Mutating an antibody against a Bacteroidota helix-turn-helix protein

The target is an HTH cro/C1-type domain-containing protein from Bacteroidota, possibly just one domain of it: MKKEDLPQEPGALSRLTRELCYVKNEDGKYETALSKGWDIKKEALDSAWVEVNDRVEEARKAVANGEKSPVYYFMELNLMDLAVLSGYTGFFVFFIKRHLKPSVFSSLSDKKLEKYAKAFDITVDELKNFKG

The starting binder is an antibody Fv: VH: QVQLTESGPGLVAPSQSLSITCTVSGFSLTSRLVHWVRQPPGKGLEWLVVILPDGIAFYNSALKSRLSISKDNSKSQVFLKMNSLQTDDTAMYYCARGITMQYWGQGTTLTVSS VL: DIELTQSPATLSVTPGDSVSLSCRASQSVYPYLHWYQQKSHESPRLLIKYASMSVSGIPSRFSGSGSGTDFTLSINSVETEDFGMYFCQQSFGNPFTFGGGTKLEIK

Folding the sequences together gives this model.
């Protein structure tokens, strides 16, 4: 996802910015729906939100089943991809991918956990104790 | 320790404008977002607006034409302005911090009365 | 606007009872549904976030559940300090909205 394609504050509040939806016009170019006065079908917006909610629920189950760490869930909950989370935490994407493994996550220092907790706007205890 | 404190005029005549201030401590307005929420006496809560660390704001669309939010990061202050006040704008006004509004101020009462 | 309908409007219980408070949304908001307590003359206090996630400093007798449009706040073995107003709130869409509240009172 390109930097200019994201609000400066992604995450939970990115849902508030969805009123500026990018849509493909009849010429094949992307434009915002509000800037062109186009009607956006409620059903298309609702389908996009159903997909997001499904991914969050799948992430919760993955944490509960011991397949993924809490980092994976809070990424999906806050609508962050690896590049965005890298920007918030300062960790390279390679390290974030390792932190998605429960065994690696359980050994993370409090300082590393604080960077994730700040990015997700939760406490370190909430992050550490999340079980799905 | 995180604290938010609201201050405002208390009593305002109809058709006038409201200006209230949220003064924060224990965190920087450059790193955390702040909401305004109001509660009419004996009634439920109504979300008004949020201002993000970069200054972008999102307003309750029903009130957007009358609301304006701004902040001064160096003074740790968030400002809410509301125009064309009516008696049904009488409420307790709160500021709150966080995506899930975990930290709240004590509120400041606004009464709109002639 | 997304409407949140809370029921019942009032619950009268004896300390030690277990209770469930209902919140129904006018459209799917899961998991972006949160629960607050508000006592007389106090600011709201966040109890549960994201439908079921525990909040630091909140007693474990508070728990949340639900999905889609139907959400429940459960209080296991109500204590005397638990009496007051309870609100649900959604952060799925603009504007954020609160339910009308459930008053929990001593029987």
């Amino acid at each position: 996802m390109k930097k200019e394609d994201l609000p400066q504050e992604p995450g939970a509040l990115s849902r508030l910015t969805r009123e500026l939806c990018y849509v493909k016009n009849e010429d094949g170019k992307y434009e915002t729906a509000l800037s062109k006065g186009w009607d956006i079908k409620k059903e298309a917006l609702d389908s996009a939100w159903v997909e997001v909610n499904d991914r969050v629920e799948e992430a919760r189950k993955a944490v509960a089943n011991g397949e993924k760490s809490p980092v994976y869930y809070f990424m999906e909950l806050n609508l962050m991809d690896l590049a965005v989370l890298s920007g918030y935490t300062g960790f390279f994407v390679f390290f974030i991918k390792r932190h998605l493994k429960p065994s690696v996550f359980s050994s993370l220092s409090d300082k590393k956990l604080e960077k994730y907790a700040k990015a997700f706007d939760i406490t370190v205890d909430e992050l550490k104790n999340f079980k799905g | 320790q995180v604290q938010l404190t609201e201050s405002g005029p208390g009593l305002v005549a109809p058709s006038q404008s409201l200006s209230i201030t949220c003064t924060v401590s224990g965190f920087s307005l450059t790193s955390r977002l702040v909401h305004w929420v109001r509660q009419p006496p004996g009634k439920g809560l109504e979300w008004l607006v949020v201002i993000l660390p970069d200054g972008i704001a999102f307003y309750n669309s029903a009130l957007k034409s009358r609301l304006s939010i701004s902040k001064d990061n160096s003074k740790s202050q968030v400002f809410l302005k509301m125009n064309s006040l009516q008696t049904d704008d009488t409420a307790m006004y709160y500021c709150a911090r966080g995506i899930t509004m975990q930290y709240w101020g004590q509120g400041t009462t606004l009464t709109v009365s002639s | 606007d997304i409407e949140l309908t809370q029921s019942p409007a009032t619950l009268s219980v004896t300390p030690g009872d277990s209770v469930s408070l209902s919140c129904r949304a006018s459209q799917s908001v899961y998991p972006y549904l949160h629960w607050y307590q508000q006592k007389s003359h106090e600011s709201p206090r966040l109890l549960i976030k994201y439908a079921s996630m525990s909040v630091s400093g909140i007693p474990s007798r508070f728990s949340g559940s639900g999905s889609g449009t139907d959400f429940t706040l459960s209080i296991n073995s109500v204590e005397t300090e638990d009496f007051g107003m309870y609100f649900c709130q959604q952060s799925f869409g603009n504007p954020f909205t609160f339910g009308g509240g459930t008053k929990l009172e001593i029987k």

The site is largely helical. Initially, the heavy chain meets the target around Leu13, Lys118 and Asp121, while the light chain reaches target Trp49, Asn53, Leu77 and Glu126. Numbering runs sequentially along each chain, and binder residues are marked heavy or light. All structures and binding changes here are computed, and none has been confirmed by measurement. Each trial is compared with the working design, the best so far.

Is heavy Arg97Lys/light Lys49Ile predicted to weaken or strengthen the binder's grip? It weakens it greatly. Light Lys49, a framework residue, forms a salt bridge with target Glu126, and heavy Arg97 grazes target Asp121. The variant cannot be placed reliably. Isoleucine cannot pair with a carboxylate, which may explain the loss, though the heavy mutation could contribute. The starting binder remains the working design.

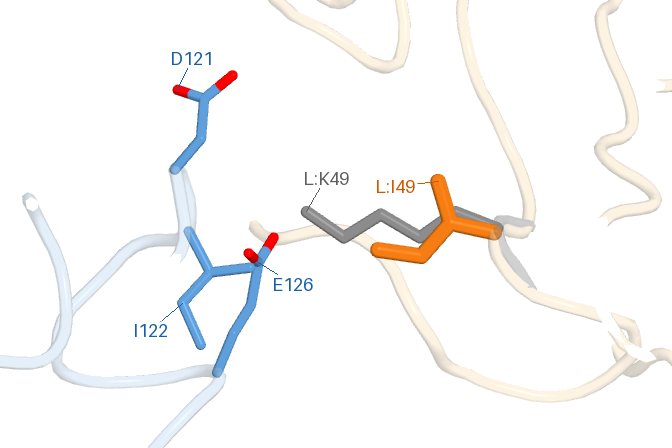
Light Lys49Ile, laid onto the earlier pose near target Asp121, Ile122 and Glu126, with old side chains gray, new ones orange and target residues blue. Throughout, dashed lines are the polar contacts of just the one model drawn; the discussion ignores those that don't recur across predictions.

Can heavy Arg32Tyr/Leu33Arg out-bind the working design? Yes, it is predicted to. In CDR-H1, heavy Arg32 has a salt bridge to target Asp121 and a hydrogen bond to the backbone of target Lys118; tyrosine lies against both instead. Heavy position 33 trades contact with target Leu13 for a brush with target Gly11. The pose shifts and some light-chain packing disappears, so the contacts do not readily explain the gain. Both mutations are kept.

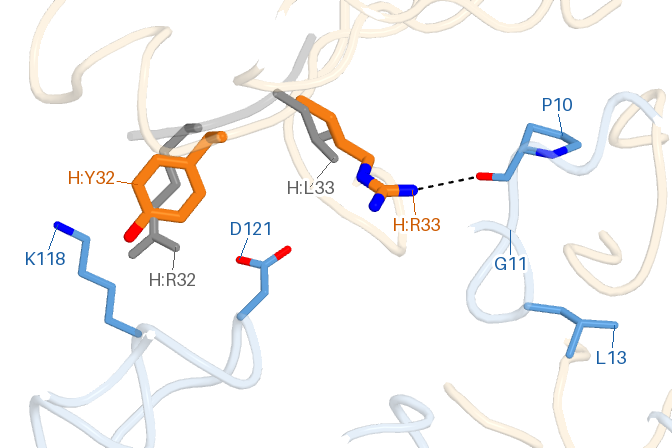
Heavy Arg32Tyr/Leu33Arg with target Gly11, Leu13, Lys118 and Asp121.

True or false: heavy Ser31Thr/light Ser56Gly binds about as well as the working design? False; predicted binding is worse. Light Ser56, in CDR-L2, hydrogen-bonds to target Thr123 and Glu126, whereas glycine retains only the backbone bond to the glutamate. Heavy Thr31 settles against target Lys118, but heavy Tyr32 loses that contact, and light Met53 leaves target Glu126. These combined losses may be responsible. Neither mutation is kept.

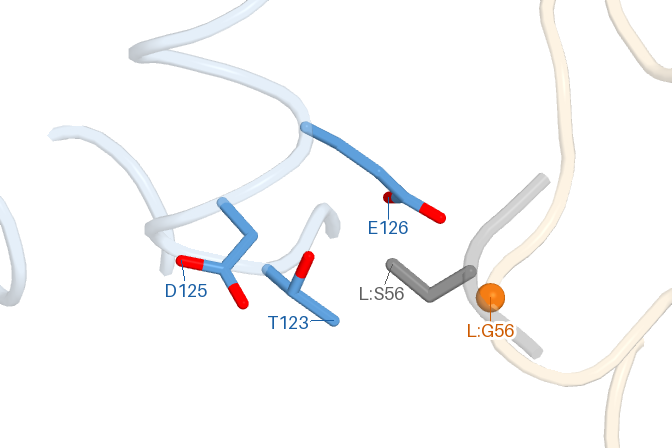
Light Ser56Gly with target Thr123, Asp125 and Glu126.

Is heavy Phe58Asn/light Asn94Leu a stronger binder? No, it is expected to bind about as well. Heavy Phe58, in CDR-H2, covers target Gln8, Glu9, Pro10 and Ser14, while asparagine only skims the serine. Light position 94 loses target Pro10, and the pose shifts. Shedding this packing at no clear cost suggests that the target's N-terminal stretch offers little anchorage. The working design stands.

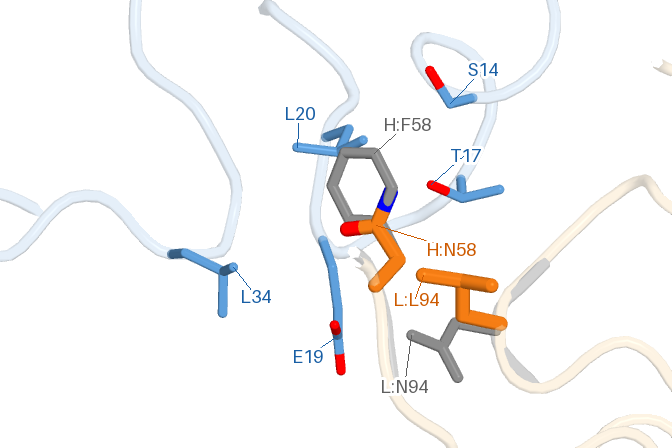
Heavy Phe58Asn/light Asn94Leu near target Ser14, Thr17 and Glu19, with the old binder laid onto the new pose.

What does heavy Asp54Tyr/light Phe96Ile do to affinity? Predicted affinity falls sharply. Heavy position 54 has no lasting target contact with either side chain. In CDR-L3, light Phe96 rests on target Pro10, whereas isoleucine meets target Trp49 in a different binding pose. The contacts do not reveal which mutation drives this rearrangement, and both are dropped.

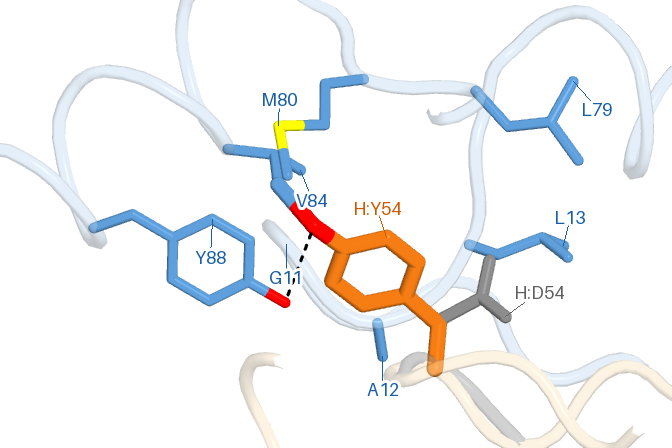
Heavy Asp54Tyr near target Leu13, Leu79 and Met80, with the old binder laid onto the new pose.

Would light Tyr30Asn/Tyr32Phe loosen or tighten the modelled grip? It loosens it considerably. In CDR-L1, light Tyr30 hydrogen-bonds to target Glu57 and, through its backbone, to target Asn53; asparagine keeps just a faint contact with the latter. Light Phe32 still lies against target Trp49 and Leu77 and adds Ala12, but without tyrosine's hydroxyl it loses the bond to the target Leu77 backbone. The missing hydrogen bonds are a plausible cause. Both tyrosines stay.

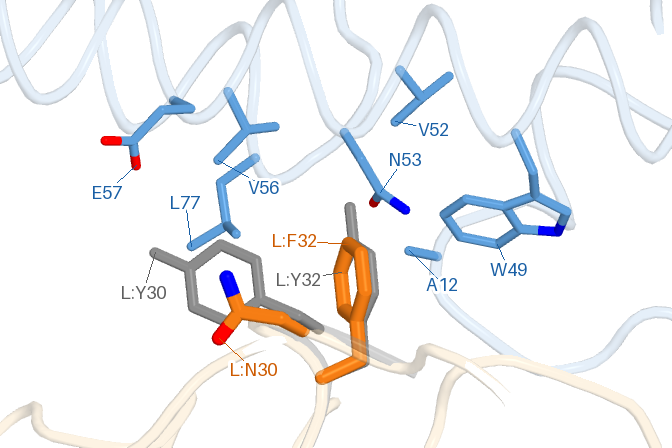
Light Tyr30Asn/Tyr32Phe with target Trp49, Asn53, Glu57 and Leu77.

Can heavy Ser31Phe/light Tyr32Asn beat the working design? No, it falls far short in the prediction. Light Asn32 holds neither target Trp49 nor Leu77, probably because it is too short to fill the ring's place. As the pose shifts, heavy Phe31 meets target Lys118 and heavy Tyr32 lets go of it. New packing between light Met53 and target Phe130 evidently does not compensate. The variant is set aside.

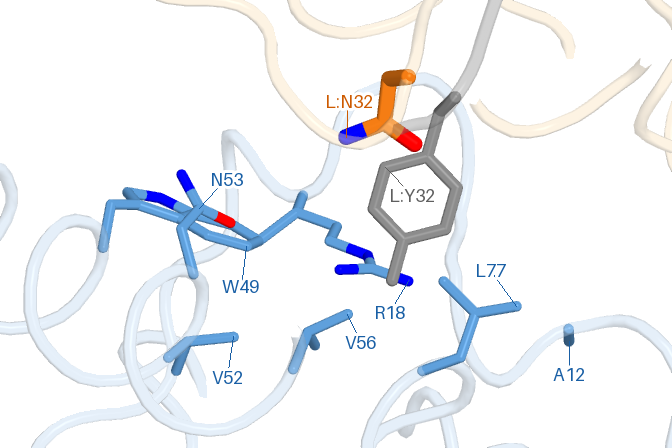
Light Tyr32Asn with target Trp49, Asn53 and Leu77.

True or false: heavy Tyr32Glu/light Tyr32Glu and the working design bind about equally? False; the variant is predicted to bind far worse. Heavy Tyr32 lies against target Lys118 and Asp121, and light Tyr32 against target Trp49 and Leu77. With glutamates, no dependable pose emerges. One new negative charge would approach an aspartate and the other a hydrophobic patch, so either could be unfavorable. Neither is adopted.

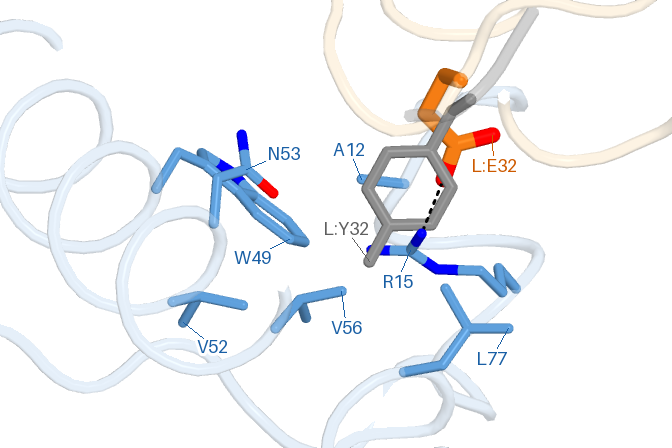
Light Tyr32Glu with target Arg15, Trp49 and Leu77.

Does light Tyr32Ile/Ser54Leu make a stronger binder? No, the prediction is for a much weaker one. Light Ser54 only brushes target Glu126, while light Tyr32 supplies both packing and a hydrogen bond. The variant's placement is again uncertain. Isoleucine is hydrophobic but has neither ring nor hydroxyl, so hydrophobicity alone may be insufficient here. The working design is unchanged.

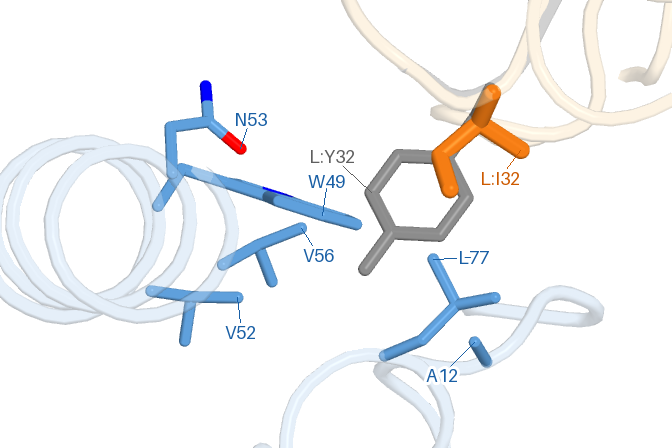
Light Tyr32Ile, laid onto the earlier pose near target Trp49, Val56 and Leu77.

How does heavy Ile99Lys/light Asn94Tyr affect affinity? Predicted affinity increases. In CDR-H3, heavy Lys99 preserves isoleucine's packing and backbone hydrogen bond with target Asp121, and adds a hydrogen bond to target Asn78. A long side chain with a polar tip suits both jobs. Light position 94 loses target Pro10, the pose shifts, and light Met53 gains target Ile122. The lysine seems the likelier contributor, though it is not tested alone. Both mutations join the working design.

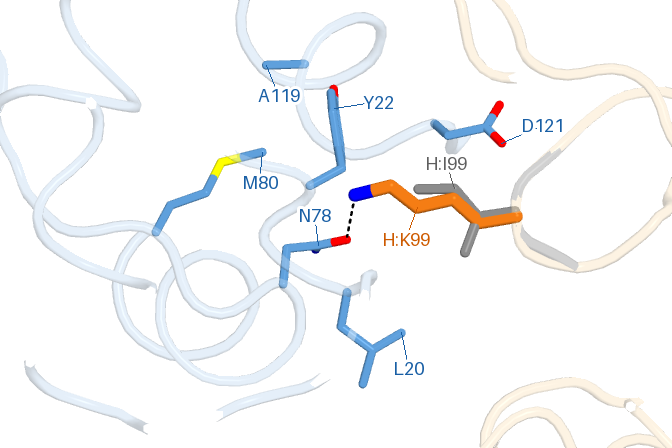
Heavy Ile99Lys near target Asn78, Met80 and Asp121, with the old binder laid onto the new pose.

Does heavy Arg33Leu/Lys99Ile weaken or strengthen the computed grip? It weakens it greatly. Restoring heavy Ile99 removes the bond to target Asn78, leaving only the backbone bond to target Asp121. Heavy Arg33 has no persistent contact, and leucine merely grazes target Leu16. In the shifted pose, CDR-H2 gains target Leu13 and Thr17, but heavy Tyr32 loses target Lys118 and Asp121, and light Met53 loses target Ile122. That looks like a poor exchange. Both reversions are discarded.

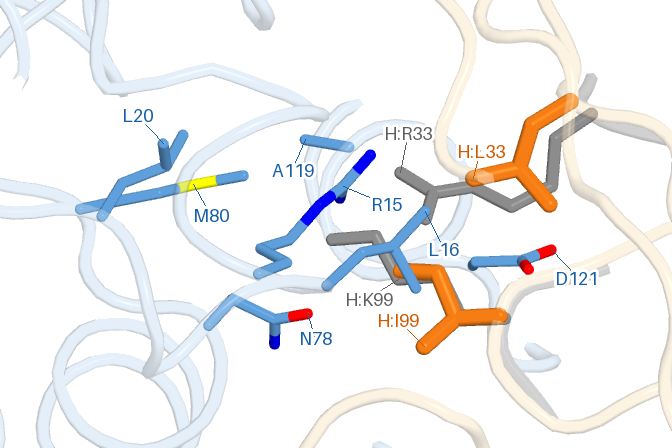
Heavy Arg33Leu/Lys99Ile with target Leu16, Asn78 and Asp121.

Can light Tyr94His/Phe96Leu outdo the working design? No, the prediction is a tie. Neither original CDR-L3 residue now contacts the target consistently. After a shift in pose, light His94 rests against target Gln8 and light Leu96 just reaches it. This again suggests that contacts near the target's N-terminus count for little. The working design stands.

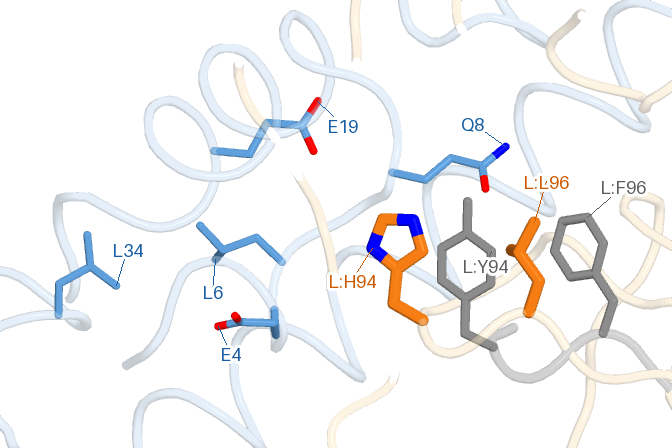
Light Tyr94His/Phe96Leu with target Glu4, Leu6 and Gln8.

True or false: light Ser56Asn/Phe92Leu binds about as well as the working design? True, according to the prediction. Light Asn56 gives up serine's side-chain hydrogen bonds to target Thr123 and Glu126, but keeps the backbone bond and nestles against the glutamate. Light Leu92 meets target Trp49 as phenylalanine does. The pose shifts, and light Met53 loses target Ile122. Serine's hydroxyl thus appears dispensable, perhaps when a side chain remains to provide contact, which glycine lacks. Neither mutation is carried forward.

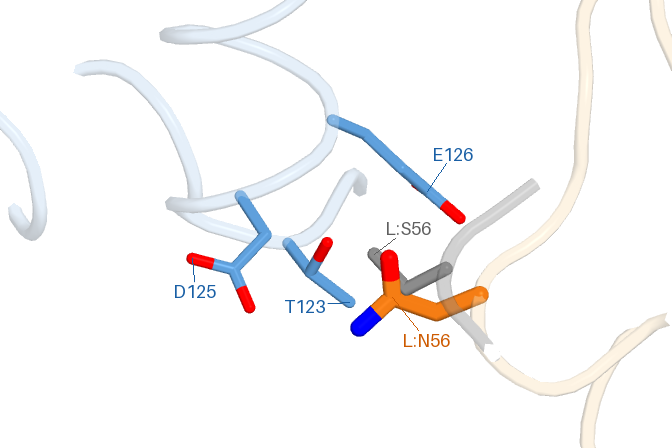
Light Ser56Asn with target Thr123, Asp125 and Glu126.

Is heavy Ser31Asp/light Pro31Val a stronger binder? Yes, it is predicted to be. Heavy Ser31 hydrogen-bonds to target Lys118, whereas aspartate sits against it and forms a salt bridge. Light position 31 exchanges packing with target Val56 for glancing contacts with target Asn53 and Leu77. The pose shifts, bringing light Tyr30 against target Trp49 and Asn53. The charge pair and the repositioned ring could both help. Both mutations are kept.

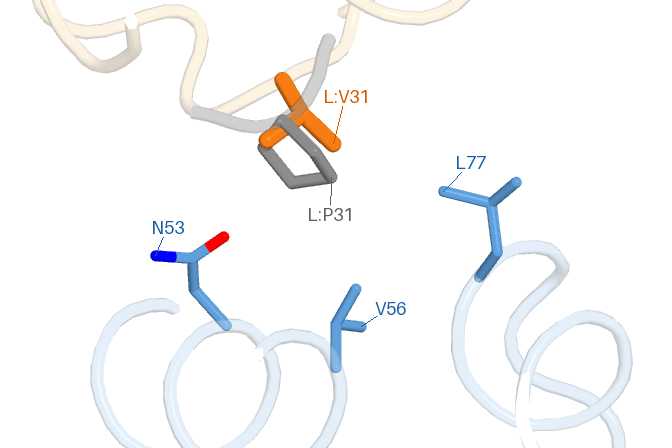
Light Pro31Val with target Asn53, Val56 and Leu77.

The best design overall carries heavy Ser31Asp/Arg32Tyr/Leu33Arg/Ile99Lys and light Pro31Val/Asn94Tyr. It has a confidently modelled interface and is predicted to bind far better than the start: VH: QVQLTESGPGLVAPSQSLSITCTVSGFSLTDYRVHWVRQPPGKGLEWLVVILPDGIAFYNSALKSRLSISKDNSKSQVFLKMNSLQTDDTAMYYCARGKTMQYWGQGTTLTVSS VL: DIELTQSPATLSVTPGDSVSLSCRASQSVYVYLHWYQQKSHESPRLLIKYASMSVSGIPSRFSGSGSGTDFTLSINSVETEDFGMYFCQQSFGYPFTFGGGTKLEIK

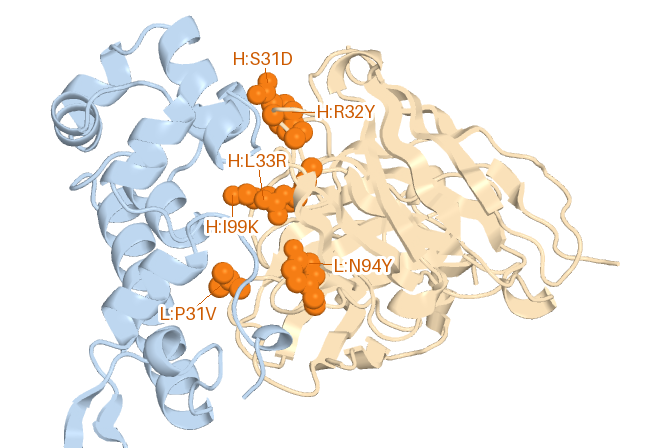
The final complex, with the target pale blue, the binder pale orange and side chains that differ from the start as orange spheres.

What does this target want? Since mutations come in pairs, individual preferences are inferences. Around target Lys118, Asp121 and Asn78, the predictions favor an acid at heavy 31, tyrosine at heavy 32 and lysine at heavy 99. Positive side chains complement the target's acids: in the final model, heavy Arg33 pairs with target Glu9, heavy Arg97 with target Asp121, and light Lys49 with target Glu126, which light Met53 and Ser56 also contact.

At target Trp49, Asn53 and Leu77, the predictions favor light Tyr30 and especially light Tyr32, whose ring and hydroxyl both find partners. Light 92 appears to accept either phenylalanine or leucine, and heavy 58 and light 94 seem tolerant. The predictions argue against replacing light Tyr32, removing the charge at light 49, putting glycine at light 56, or trading the contacts around target Asp121 for packing near the target's N-terminus.